User: How can a binder grip a patch where exposed aromatic and aliphatic side chains lie beside acidic groups and a strand's polar backbone? The target is dodecin from Bacillota.

Target sequence: MVVKVIELVGTSSHNWTDAVDNAVMEASRSIDDILGVEVTNFTANIDNGHIAEYKADVKVAFKVNH

Starting minibinder, 94 residues: SRNEEIFREQLERAKEVLAELEERGIDPLEDPEGLKSLSPETLAEMMDAIAGFQVAAQAAGAIEEDEEIRELAAELRRIFNVLLMARIKLKREQ

A model of the two together, with the target as the first chain:
Amino acid sequence: MVVKVIELVGTSSHNWTDAVDNAVMEASRSIDDILGVEVTNFTANIDNGHIAEYKADVKVAFKVNH
Amino acid sequence: SRNEEIFREQLERAKEVLAELEERGIDPLEDPEGLKSLSPETLAEMMDAIAGFQVAAQAAGAIEEDEEIRELAAELRRIFNVLLMARIKLKREQ
Repeated sequence: MVVKVIELVGTSSHNWTDAVDNAVMEASRSIDDILGVEVTNFTANIDNGHIAEYKADVKVAFKVNH
Repeated sequence: SRNEEIFREQLERAKEVLAELEERGIDPLEDPEGLKSLSPETLAEMMDAIAGFQVAAQAAGAIEEDEEIRELAAELRRIFNVLLMARIKLKREQ
């Protein structure tokens, strides 16, 4: 069995969980059989002392068919 | 400093997540099946608290300077990813 891993950055103006959801949702558009998801880092873009954008680094693992 | 104040607030929030899991009798690392008793909304709230702690700890330099905080952050990162998978599974069942 071979597993492929891709890396995505999810973003959101709402919170870190939504940023992760956006990354997983985007991966799901191209991948039918996601085996696992791992968040490796959280960051944020700051504007005038406030969080303007929540960011999450996400690794998505899936099985290579065939 | 302001970063230290934010860090202490976020540390308390992260500890509250651990306390809530313990009160519910859930050990997410040893028995992740227990998480299916929680709603996706509750899981998301726990995940956000952990993420906020991770960012605040990095901003305050606590990861580099404090071994106890570094170890806690590593444990909470593992818990976060277990909560994430539980939430994904629950949402797919809706």

Expert: It has to cover the nonpolar surface while giving partners to the polar groups it shields from water. The site includes the target's helical Trp16, Thr17, Val20, Asp21 and Val24, and its strand from Gly36 to Thr43. The binder meets these with its third and fourth helices. All structures here are computed, and each replacement's effect is inferred from a prediction, not measured. Each round is compared with the template, the best design so far.

User: What does leucine in place of the binder's Arg77 do?

Expert: It is predicted to strengthen binding greatly, and enters the template. On helix 4, the arginine hydrogen-bonds to the backbone of target Thr40, whereas leucine rests against that residue. A compact nonpolar group may cost less to bury here than a flexible, charged one.

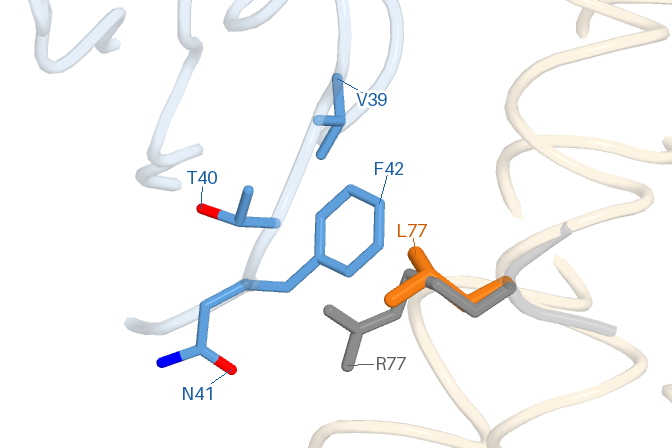
Leucine (orange) in place of Arg77 (gray), with target Val39, Thr40, Asn41 and Phe42 in blue. Throughout, dashed lines are the polar contacts of just the one model drawn; some don't hold up in repeat predictions, and the text doesn't count them.

User: And tyrosine in place of Met47, on helix 3?

Expert: The modelled interface deteriorates sharply, so methionine stays. It only grazes target Thr17, yet with tyrosine the binder cannot be placed reliably. The rigid ring may not fit, though there are no dependable contacts to confirm that.

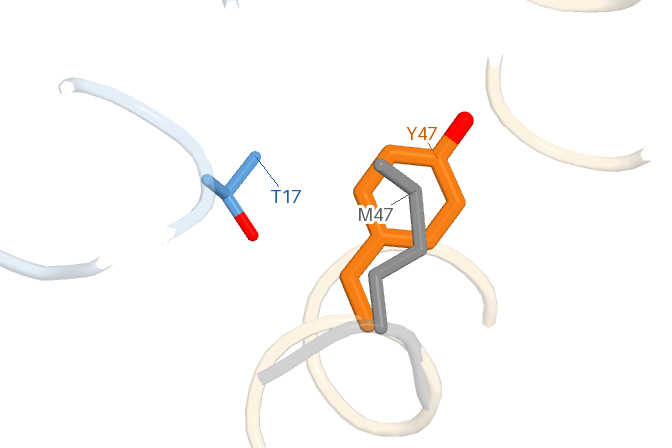
Tyrosine in place of Met47, with target Thr17.

User: What about tyrosine in place of Ala51?

Expert: This is predicted to impair binding severely and is dropped. The alanine, on helix 3, nestles against target Trp16 and Phe42, while the tyrosine variant has no trustworthy bound arrangement. A space suited to a methyl group probably cannot hold a phenol ring.

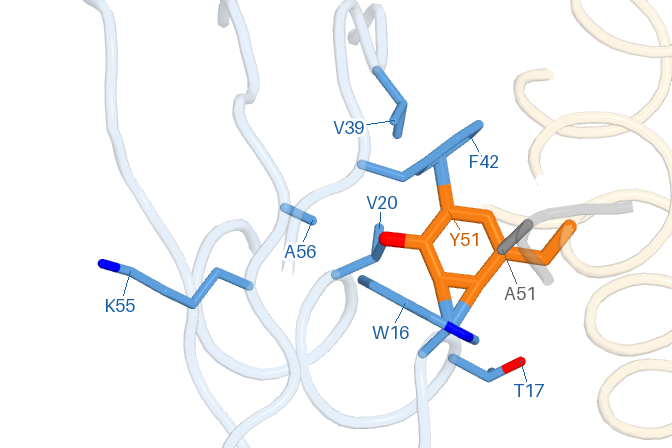
Tyrosine in place of Ala51, with target residues including Trp16, Val20 and Phe42.

User: How does threonine in place of Met47 fare?

Expert: It is predicted to destabilize the complex greatly, leaving the template unchanged. Threonine gains a hydrogen bond to target Thr17, but binder Ala44 loses its packing against that residue, as does binder Phe80 against target Val20. The new bond seems a poor trade for the surrounding fit.

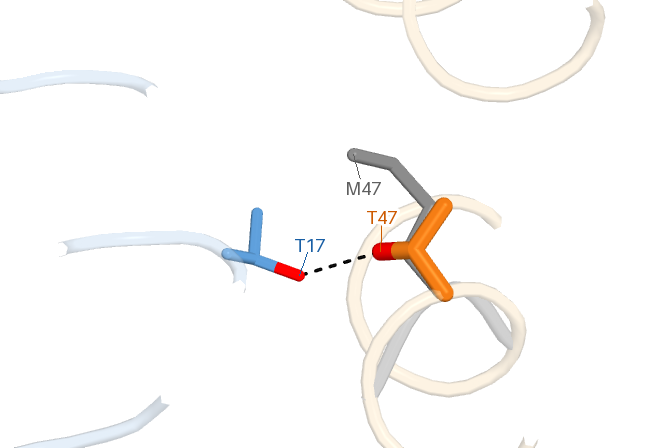
Threonine in place of Met47, beside target Thr17.

User: Suppose a round combines glutamine in place of Ala44 with threonine in place of Arg87.

Expert: The pair is predicted to weaken binding markedly, and neither is kept. On helix 3, glutamine still touches target Thr17 but lacks the hydrogen bond that alanine's backbone makes to it. On helix 4, threonine gives up arginine's salt bridge to target Asp21. Binder Met47 settles against Thr17, evidently without compensating. Either replacement, or both, could be responsible.

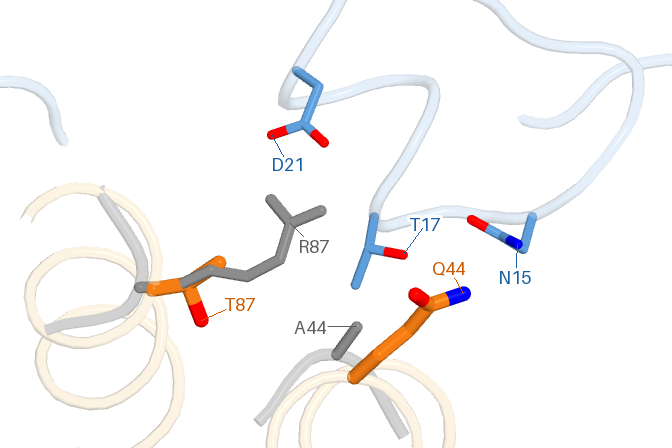
Glutamine in place of Ala44 and threonine in place of Arg87, with target Asn15, Thr17 and Asp21.

User: What happens with glutamine in place of Leu84?

Expert: The modelled interface deteriorates, and leucine remains. From helix 4 it lies against target Val20, whereas glutamine only brushes Val20 and Asp21. Binder Met47 and Leu77 gain contact with target Thr17 and Phe42 respectively, but binder Ala44 loses its backbone hydrogen bond. A polar amide is probably a poorer cover for valine's hydrocarbon.

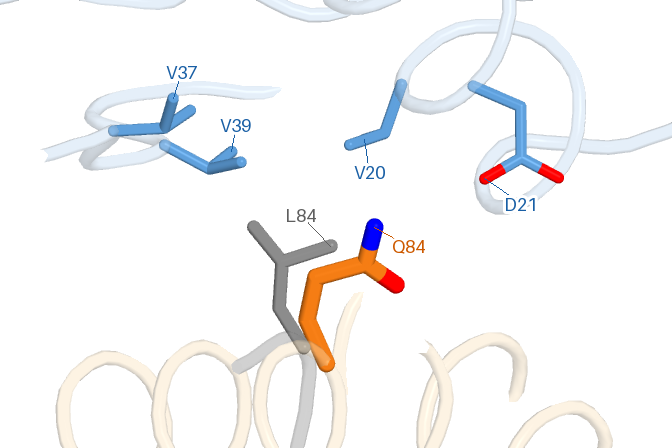
Glutamine in place of Leu84, with target Val20, Asp21, Val37 and Val39.

User: And lysine in place of Glu12, together with leucine in place of Ile88?

Expert: Together they are predicted to improve binding, and both join the template. Isoleucine has no consistent target contact, but leucine reaches from helix 4 to target Val24. Binder Met47 also closes against target Thr17. Position 12, on helix 1, has no steady partner on the target before or after. Added nonpolar contact is a plausible explanation, but neither replacement is tested alone.

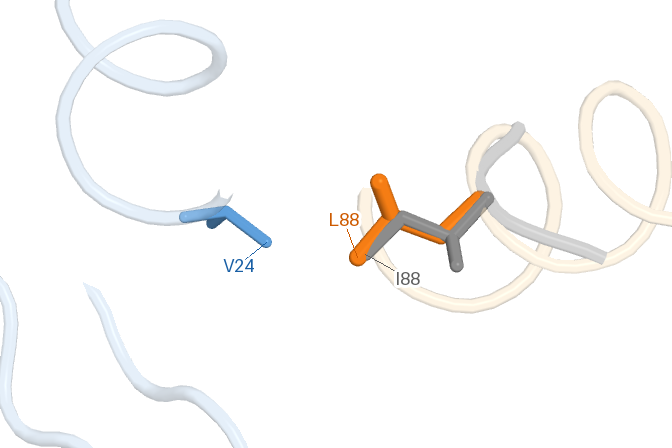
Leucine in place of Ile88, with target Val24.

User: What does serine in place of Met47 do?

Expert: It is predicted to weaken binding, so the template keeps methionine. Close contact with target Thr17 dwindles to a light touch. Binder Asp48 gains a hydrogen bond to the backbone of target Trp16, but binder Ala44 loses its bond to Thr17, and binder Lys91 its salt bridge to target Asp21. Methionine's long, pliable side chain may help seat the helices in a way that serine, threonine and tyrosine cannot.

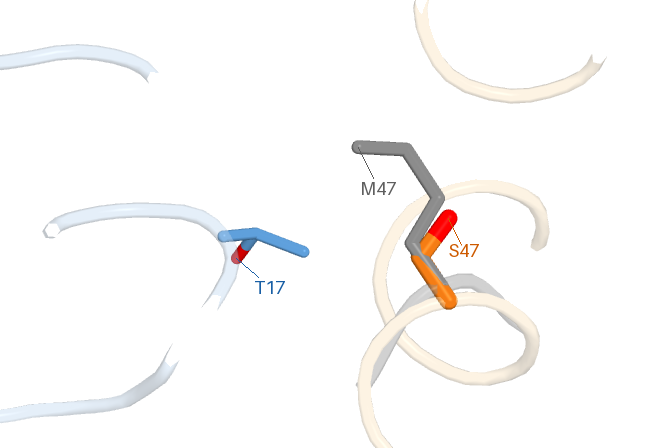
Serine in place of Met47, with target Thr17.

User: How about lysine in place of Gln58?

Expert: The modelled interface improves, and lysine is carried forward. Both residues hydrogen-bond from helix 3 to target Asn41. Elsewhere, binder Leu88 gains contact with target Val37, while binder Asn81 loses its packing against target Val39. These shifts do not clearly explain the gain.

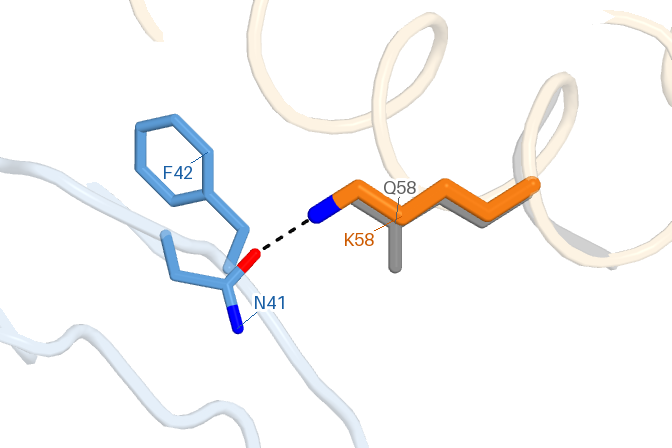
Lysine in place of Gln58, with target Asn41 and Phe42.

User: And alanine in place of Gly52?

Expert: Predicted binding is essentially unchanged, and glycine stays. Either residue on helix 3 only skims target Trp16. Alanine generally favors helices more than glycine does, but its methyl group brings no evident benefit here.

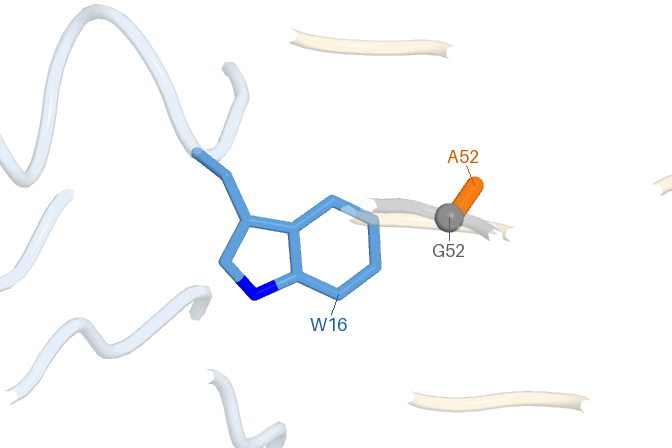
Alanine in place of Gly52, with target Trp16.

User: What comes of threonine in place of Met47 plus valine in place of Ala51?

Expert: The combination is predicted to impair binding greatly and is set aside. Valine keeps alanine's contacts with target Trp16 and Phe42, and threonine, like methionine in this template, hardly meets target Thr17. Binder Leu88 gains contact with target Val24, but binder Ala44 loses its hold on Thr17, and binder Asp48 its packing against target Asn15. Threonine alone is already very damaging in the earlier prediction, so valine's share is unknown.

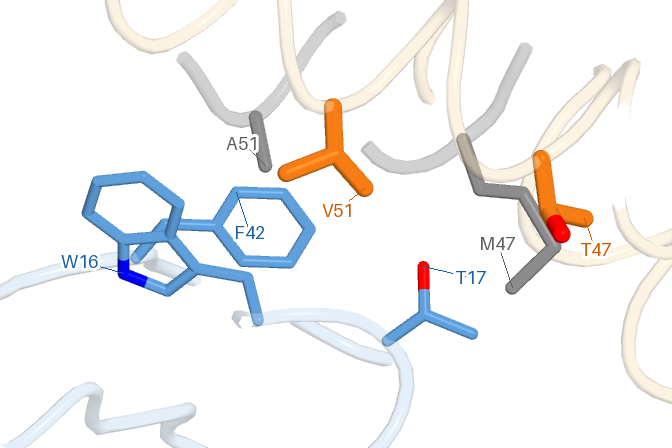
Threonine in place of Met47 and valine in place of Ala51, with target Trp16, Thr17 and Phe42.

User: What about isoleucine in place of the binder's Val55?

Expert: That replacement is predicted to destabilize the complex, so valine is retained. From helix 3, isoleucine keeps valine's contacts with target Trp16 and Phe42 and adds Thr43, while binder Met85 reaches target Gly36. The contacts alone do not account for the decline, although the extra bulk might disturb the fit against the rings.

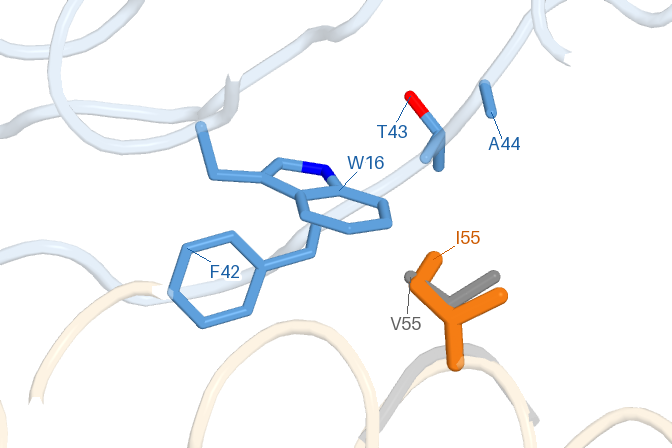
Isoleucine in place of Val55, with target Trp16, Phe42 and Thr43.

User: How does histidine in place of Lys91 fare?

Expert: It is predicted to weaken binding and is not adopted. Lysine on helix 4 forms a salt bridge with target Asp21, while histidine finds no lasting partner. Being shorter and mostly uncharged at neutral pH, it probably suits that carboxylate less well.

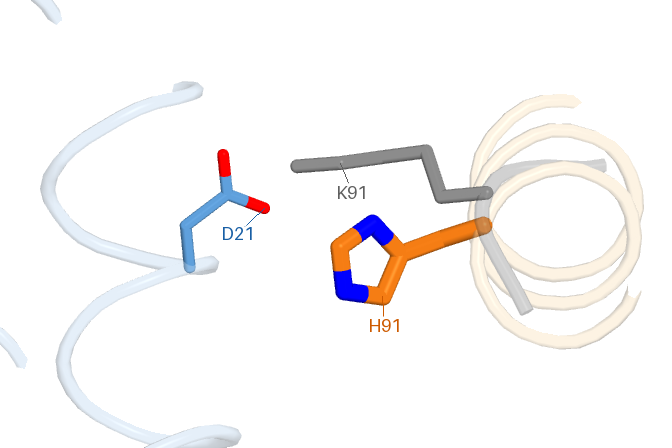
Histidine in place of Lys91, with target Asp21.

User: And tyrosine in place of Asn81?

Expert: The modelled interface deteriorates severely, so asparagine remains on helix 4. Both residues lie against target Glu38 and hydrogen-bond to the backbone of target Val39. Tyrosine adds packing with Val39, but binder Leu88 loses contact with target Val37. The ring may prop the helix away from the strand, though the contacts only partly explain so large an effect.

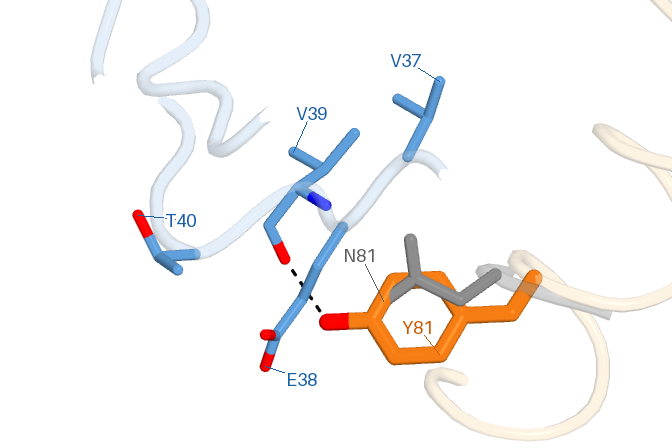
Tyrosine in place of Asn81, with target Val37, Glu38, Val39 and Thr40.

User: What does leucine in place of Val55 do?

Expert: It is predicted to impair binding, and the template is unchanged. Leucine keeps contact with target Trp16 but loses Phe42, while binder Met85 gains target Gly36. Since isoleucine also falls short despite touching both rings, valine's smaller size may be what suits this spot.

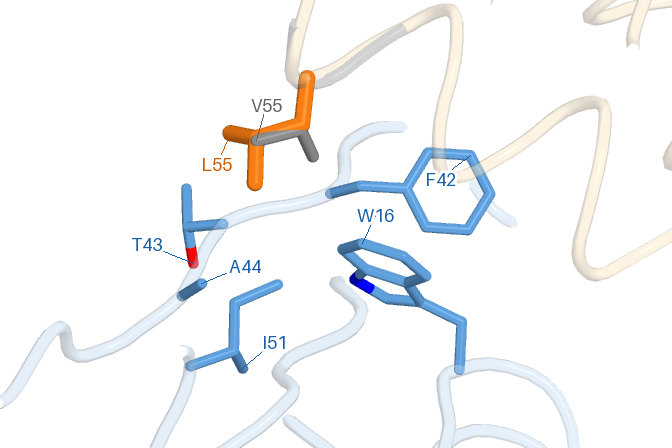
Leucine in place of Val55, with target residues including Trp16, Phe42 and Thr43.

User: What about tyrosine in place of Leu77, along with histidine in place of Lys91?

Expert: This pair is predicted to destabilize the complex, and neither is carried forward. In this template, leucine only lightly meets target Val39, Thr40 and Phe42. Tyrosine lies against Thr40, Asn41 and Phe42 and hydrogen-bonds to the Phe42 backbone, but histidine again forfeits the salt bridge to target Asp21. Histidine is unfavorable by itself, so tyrosine's own effect remains uncertain.

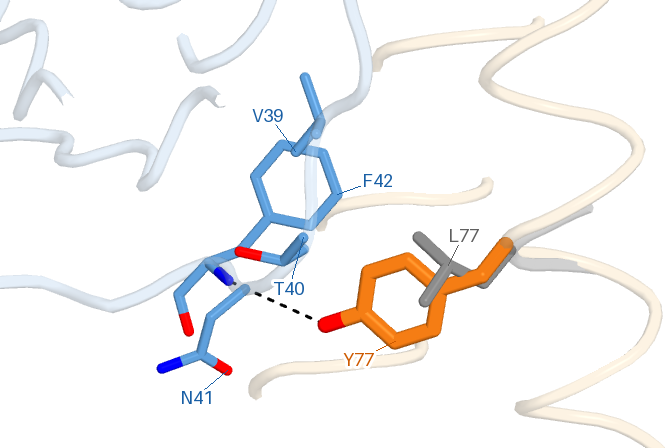
Tyrosine in place of Leu77, with target Val39, Thr40, Asn41 and Phe42.

User: Which design comes out best overall?

Expert: The one with lysine in place of Glu12, lysine in place of Gln58, leucine in place of Arg77 and leucine in place of Ile88. It is predicted to bind far better than the starting design, and its interface is modelled with confidence.

Final sequence: SRNEEIFREQLKRAKEVLAELEERGIDPLEDPEGLKSLSPETLAEMMDAIAGFQVAAKAAGAIEEDEEIRELAAELLRIFNVLLMARLKLKREQ

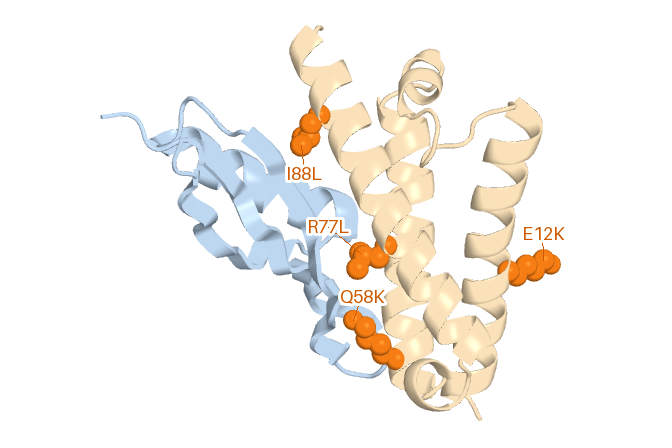
The whole final complex, with the target pale blue, the binder pale orange and the side chains that differ from the start as orange spheres.

User: So what does this target want from a binder?

Expert: The predictions favor a closely fitted nonpolar center with polar anchors around it. On binder helix 3, that means small side chains, Ala51 and Val55, against target Trp16 and Phe42, with binder Gln54 also covering Phe42. Binder Ala44 and Asp48 hydrogen-bond to target Thr17, flexible methionine is preferred at 47, and lysine at 58 pairs with target Asn41.

On helix 4, they favor leucine over arginine at 77, and hydrophobic Phe80, Leu84, Met85 and Leu88 over the surface formed by target Val20, Val37, Val39 and Phe42. The binder's compact Asn81 bonds to the target strand's backbone, while its long, positive Arg87 and Lys91 pair with target Asp21.

They disfavor tyrosine at binder positions 47, 51 and 81, short hydroxyl side chains at 47, larger aliphatic ones at 55, a polar amide at 84, and loss of positive charge near Asp21. In these models, an added contact or hydrogen bond is no guarantee of improvement, so each is best judged alongside what happens across the rest of the interface.